Researcher: The site on this Bacteroidota pyridoxamine 5'-phosphate oxidase family protein mixes greasy side chains with charged groups and exposed backbone. How does a helical minibinder cover the first without stranding the rest?

The target sequence is: MIGELNEEEIEQMLHSQVVGRIGCYAEGRVYVVPITYAYDGQYVYGYTLEGQKIAMMRQNPTICFEIDQFENMFNWKSVIMQGIFEELSGEDQSQAASVMKNRVMPFLQEEHQQVIYRINLVSKSGRFEKK

The starting binder, our first reference, is: NEEEDKRKIFAEAQIAIYEAVKAFGGLNLTPEELEEIANLGKKAVKDYTKEHGLDYEKYSYLWPKALPAILVFFLSQQQ

Modeller: Every structure and change in binding here is computed, not measured.

Researcher: The first mutant changes tyrosine 18 to aspartate, isoleucine 70 to methionine and phenylalanine 73 to tyrosine. All three original residues touch the target's Phe107, and Phe73 also meets its Tyr47. What is the binding outcome?

Modeller: A large predicted reduction, with no reliable pose. Disturbing the cover around Phe107 may be responsible, but no single mutation can be blamed.

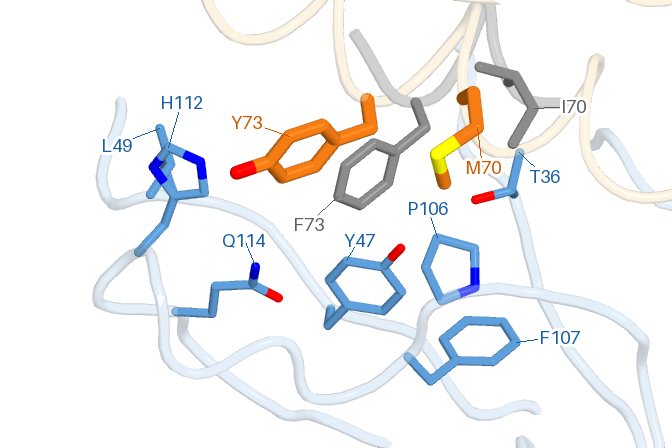
Phenylalanine 73 to tyrosine and isoleucine 70 to methionine near target Tyr47 and Phe107, with old side chains gray, new ones orange and target residues blue. Each close-up shows one of several predicted models, with close polar atoms joined by dashes; a bond that most other predictions lack is treated as absent in the text.

Researcher: Take phenylalanine 73 to tyrosine with glutamine 79 to leucine. Gln79 touches target Val33, and its backbone hydrogen-bonds to Tyr31, Gln52 and Lys53. What happens to affinity?

Modeller: Predicted affinity rises, making this the reference. Tyr73 keeps the aromatic contacts, adds target Met105 and bonds through its backbone to Thr36. Leu79 loses the Tyr31 bond but plausibly suits greasy Val33 better. Either mutation could carry the gain.

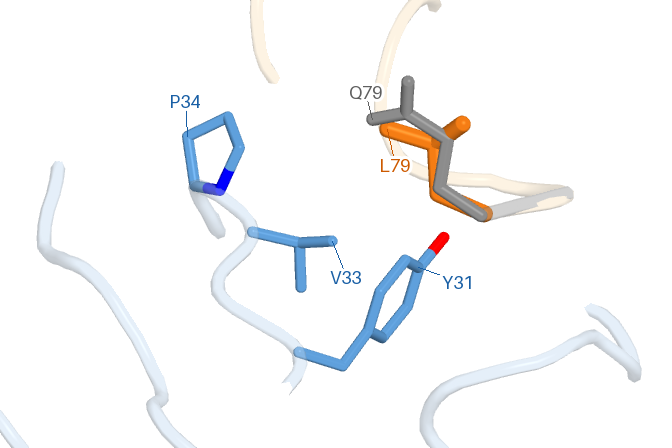
Glutamine 79 to leucine beside target Tyr31, Val33 and Pro34.

Researcher: Ile15 rests on target Pro106. Do isoleucine 15 to methionine, tyrosine 73 to leucine and leucine 79 to glutamate together make the binder stickier?

Modeller: No, less sticky in the prediction, and its placement is uncertain. Losing an aromatic ring or putting charge beside target Val33 could each contribute.

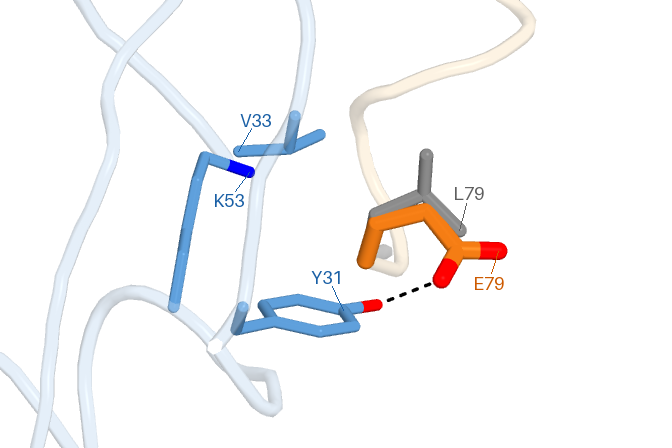
Leucine 79 to glutamate near target Tyr31, Val33 and Lys53.

Researcher: Ile70 touches target Phe107, while Gln77 bonds to the target's Tyr47 backbone and lies against Thr48 and Leu49. Do isoleucine 70 to threonine and glutamine 77 to asparagine compromise binding?

Modeller: Yes, severely, by prediction, and no dependable pose emerges. Threonine offers less greasy surface, and asparagine may be too short to reach that backbone.

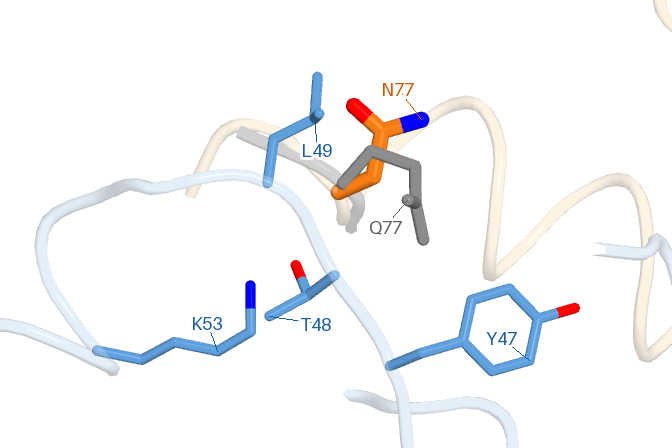
Glutamine 77 to asparagine beside target Tyr47, Thr48 and Leu49.

Researcher: Next come alanine 11 to leucine and leucine 79 to phenylalanine, at positions touching target Pro106 and Val33 respectively. Does this mutant retain, exceed or fall short of the reference's binding?

Modeller: It is predicted to fall far short, without a settled pose. Both side chains grow, so crowding at either position is possible.

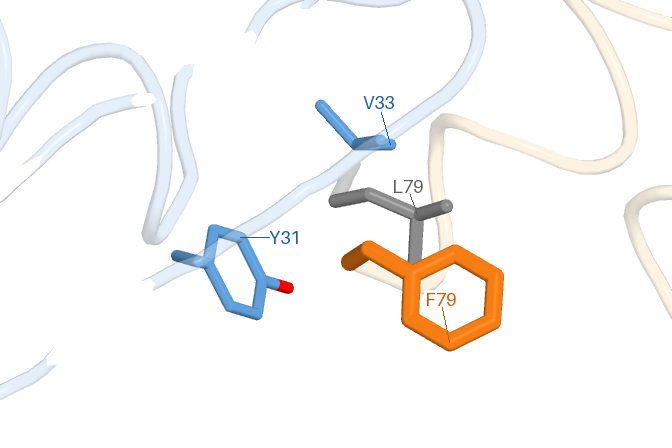
Leucine 79 to phenylalanine near target Tyr31 and Val33.

Researcher: Ser76 bonds through its backbone to target Lys53. Would serine 76 to glutamate, with leucine 79 to glutamine beside target Val33, bind better or worse?

Modeller: Worse than the reference, as modelled. Glu76 gains a salt bridge to target Lys53 and a bond to the Thr36 backbone, but Gln79 loses hold of Val33 and Lys53. That loosened end may outweigh the gains.

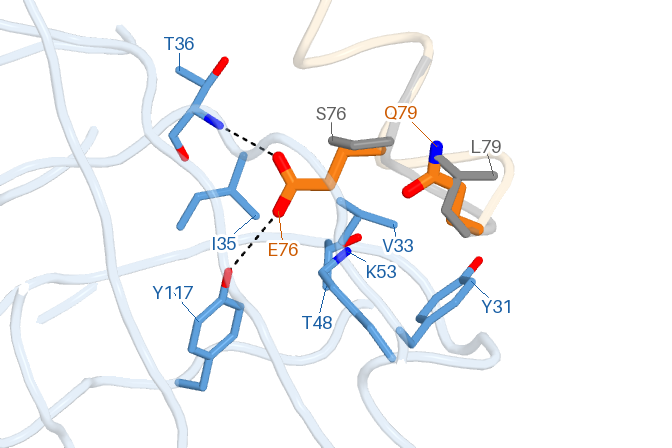
Serine 76 to glutamate and leucine 79 to glutamine among target Val33, Thr36 and Lys53.

Researcher: What is the outcome of glutamine 77 to arginine alone, replacing the side chain that bonds to the target's Tyr47 backbone?

Modeller: A reduction in predicted binding. No trustworthy pose explains it, though a positive charge near the target's Lys53 might be unwelcome.

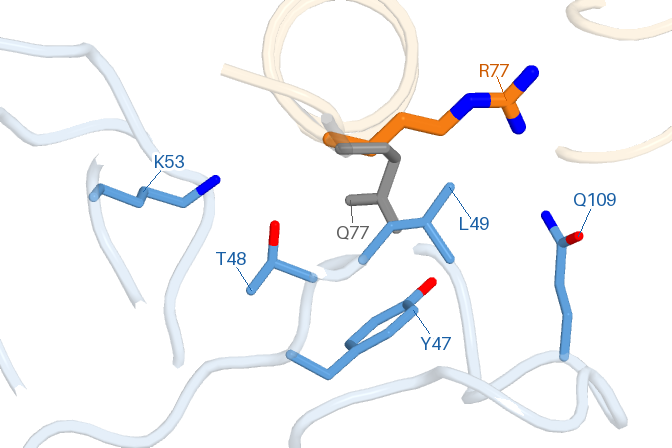
Glutamine 77 to arginine near target Tyr47, Leu49 and Lys53.

Researcher: And serine 76 to glutamate alone, at that backbone contact with target Lys53? What does it do to affinity?

Modeller: It leaves predicted affinity about the same. Glu76 reaches target Ile35 and the Thr36 backbone, without a salt bridge. Binder Leu79 picks up a bond to target Tyr31, while binder Tyr73 slips off target Tyr47, so the changes may cancel.

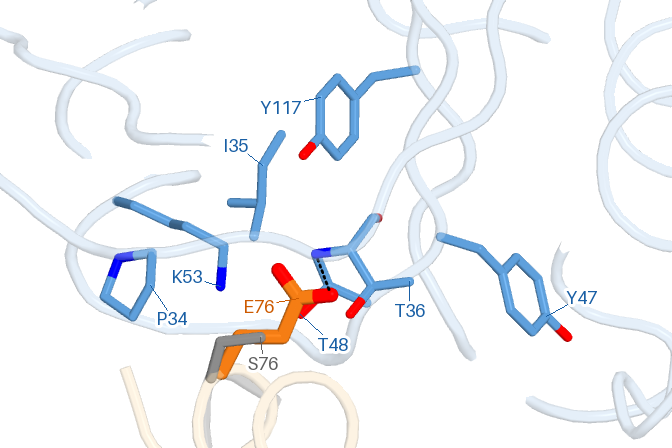
Serine 76 to glutamate near target Ile35, Thr36 and Lys53.

Researcher: Ala69 touches target Val18 and bonds through its backbone to Thr36. Does alanine 69 to phenylalanine make the binder stickier?

Modeller: No, it is predicted to be less sticky. The ring spreads across target Val18, Thr36, Val104, Met105 and Phe107, though the backbone bond goes. The broader contact doesn't explain the decline.

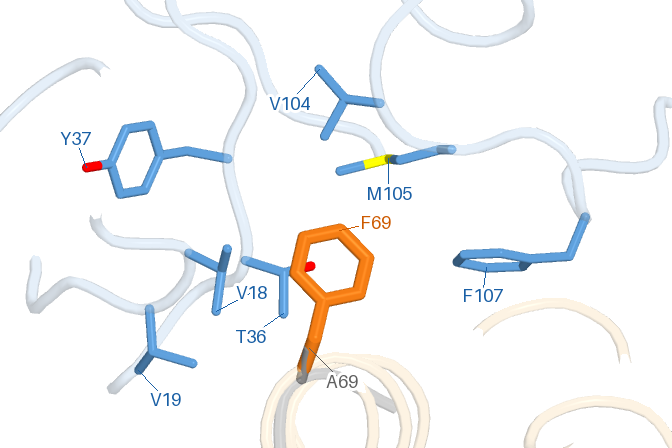
Alanine 69 to phenylalanine among target Val18, Thr36, Val104, Met105 and Phe107.

Researcher: Val72 sits against target Val19, Pro34 and Ile35. Does combining alanine 69 to proline, valine 72 to threonine and leucine 79 to glutamate compromise binding?

Modeller: Yes, the predicted loss is large, and the pose is unresolved. Proline can distort a helix, and the other mutations put polar groups against greasy surface. Their effects can't be separated.

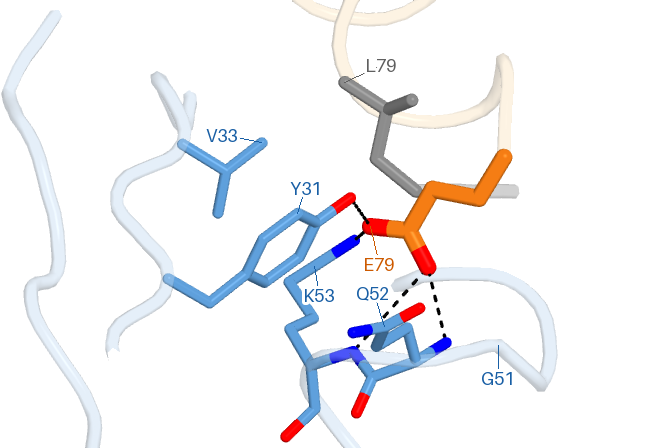
Leucine 79 to glutamate near target Val33, Gln52 and Lys53.

Researcher: Tyr18 lies against target Phe107. Does tyrosine 18 to arginine retain, exceed or fall short of the reference's binding?

Modeller: It falls far short in the prediction, with no convincing placement. Phe107 probably favors an aromatic partner over a flexible, charged one, which also fits the earlier mutant containing aspartate here.

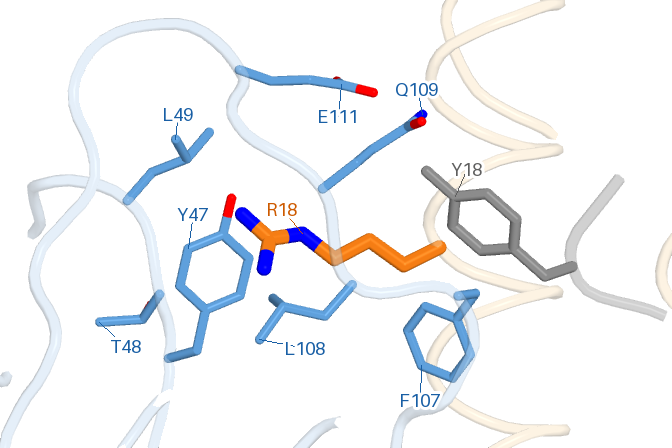
Tyrosine 18 to arginine, overlaid on the reference pose near target Phe107, Leu108 and Gln109.

Researcher: Leu75 has no lasting contact with the target. Would leucine 75 to glutamine bind better or worse?

Modeller: Neither; predicted binding is about the same. Gln75 also stays clear of the target, which probably explains the tolerance. The reference stands.

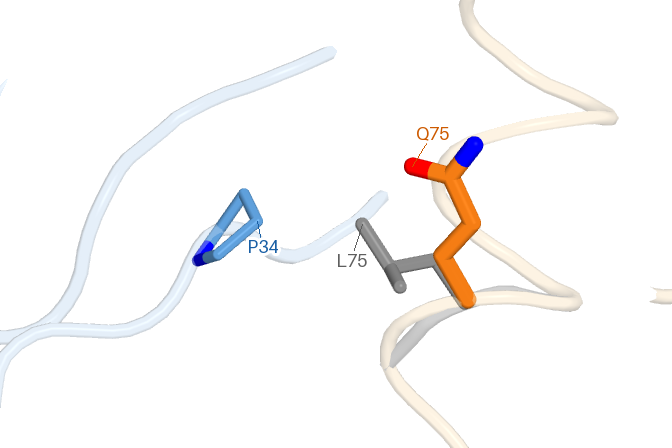
Leucine 75 to glutamine, shown with target Pro34.

Researcher: Now combine alanine 69 to phenylalanine, serine 76 to glutamate and glutamine 77 to arginine. The originals contact target Val18 and Thr36, Lys53, and Tyr47 through Leu49, respectively. What is the outcome?

Modeller: A predicted improvement, and this becomes the reference, although none helped alone. Phe69 covers the greasy patch from target Val18 to Phe107. Glu76 bonds to target Thr36 and Thr48 and forms a salt bridge with Lys53, while Arg77 keeps the Tyr47 backbone bond. Perhaps glutamate offsets arginine's charge, and together they steady the helix so the ring fits.

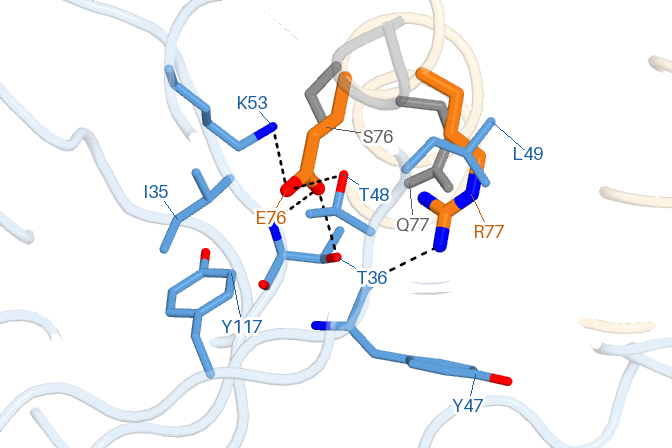
Serine 76 to glutamate and glutamine 77 to arginine near target Thr36, Tyr47, Thr48 and Lys53.

Researcher: Gln14 now bonds to the target's Val104 backbone and, like Tyr18, touches Phe107. What do glutamine 14 to arginine, tyrosine 18 to methionine and arginine 77 to lysine do to affinity?

Modeller: They sharply reduce predicted affinity, leaving the pose in doubt. The ring at 18 is gone again, but the other mutations could matter as much.

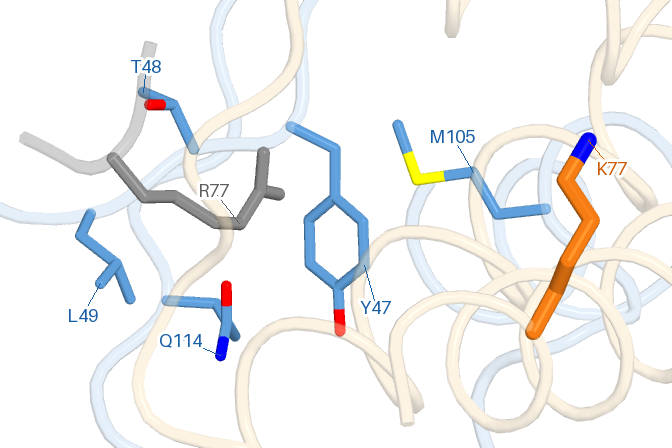
Arginine 77 to lysine, overlaid on the reference pose near target Tyr47, Thr48 and Leu49.

Researcher: Phe69 covers that greasy patch, and Arg77 holds target Tyr47 and Leu49. Do phenylalanine 69 to tryptophan and arginine 77 to serine make the binder stickier?

Modeller: No, far less sticky by prediction, with no credible pose. Tryptophan may overfill the space, or serine may lack the necessary reach.

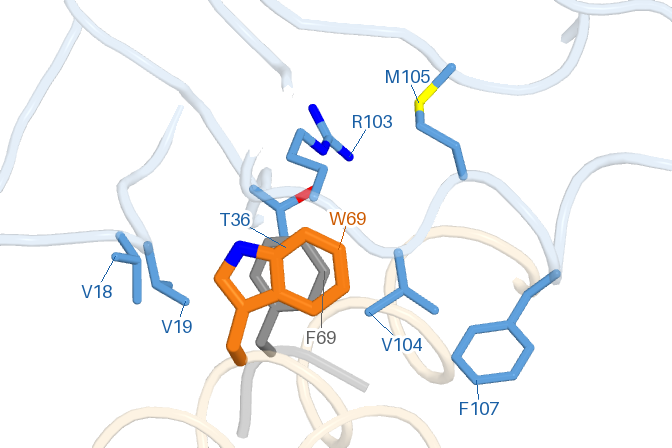
Phenylalanine 69 to tryptophan among target Val18, Val104, Met105 and Phe107.

Researcher: Does glutamine 14 to aspartate, at the contact with target Val104 and Phe107, compromise binding?

Modeller: Yes, predicted binding drops steeply, and no firm pose remains. A carboxylate is probably poorly suited to sitting near backbone carbonyls and a nonpolar ring.

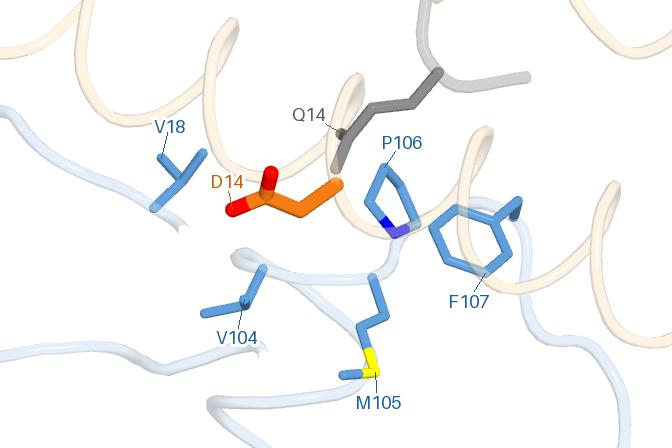
Glutamine 14 to aspartate, overlaid on the reference pose near target Val104, Pro106 and Phe107.

Researcher: With glutamine 14 to serine, at that same contact, is the reference's binding retained, exceeded or missed?

Modeller: Far exceeded, in the prediction. Ser14 still touches target Phe107 but gives up the Val104 bond. Binder Ile15 shifts from target Phe107 to Pro106, binder Phe69 adds target Val19, and binder Tyr73 bonds to target Glu111. A small, neutral residue may let the helices settle more snugly.

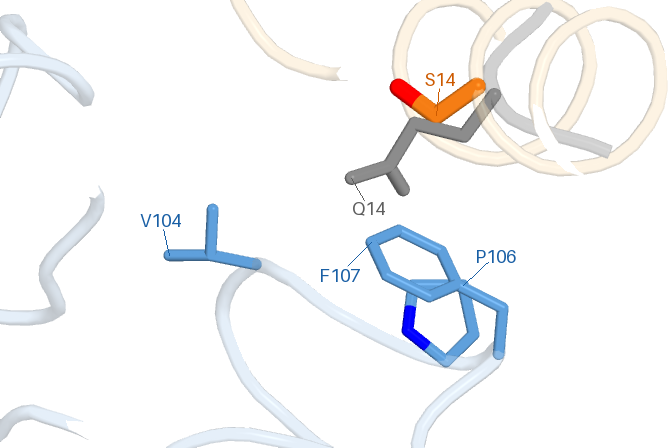
Glutamine 14 to serine beside target Val104, Pro106 and Phe107.

Researcher: Which design is best overall?

Modeller: That one, carrying Ser14, Phe69, Tyr73, Glu76, Arg77 and Leu79. It has a confidently modelled interface and far better predicted binding than the start.

Its sequence is: NEEEDKRKIFAEASIAIYEAVKAFGGLNLTPEELEEIANLGKKAVKDYTKEHGLDYEKYSYLWPKALPFILVYFLERQL

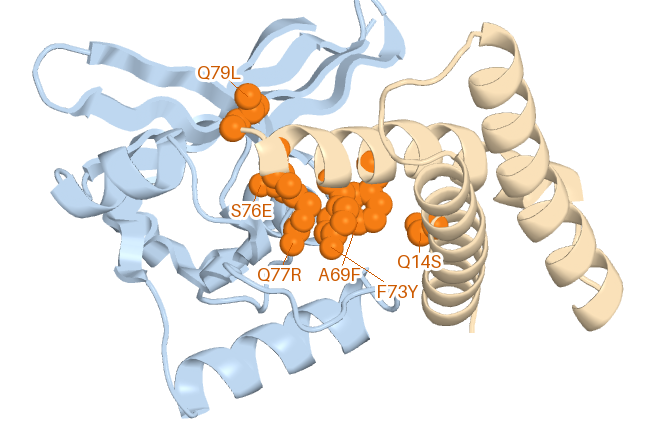
The final complex, with the target pale blue, the binder pale orange and side chains that differ from the start as orange spheres.

Researcher: What does this target want from a binder?

Modeller: The predictions favor enclosing target Phe107 with the binder's aromatic Tyr18, Phe69 and Tyr73, greasy Ile70 and small, neutral Ser14. Binder Val72 and Leu79 supply modestly sized hydrophobic cover for the target's stretch from Val33 to Ile35.

They also favor long, charged side chains at binder positions 76 and 77. In the final model, Glu76 pairs with target Lys53, and Arg77 with target Glu111 and the Tyr47 backbone. These help as a set with Phe69, rather than singly. Position 75 tolerates a polar replacement.

The predictions argue against charge at 14 or 18 and, less certainly because those mutations came in groups, against shortening 77, proline or tryptophan at 69, and replacing leucine at 79.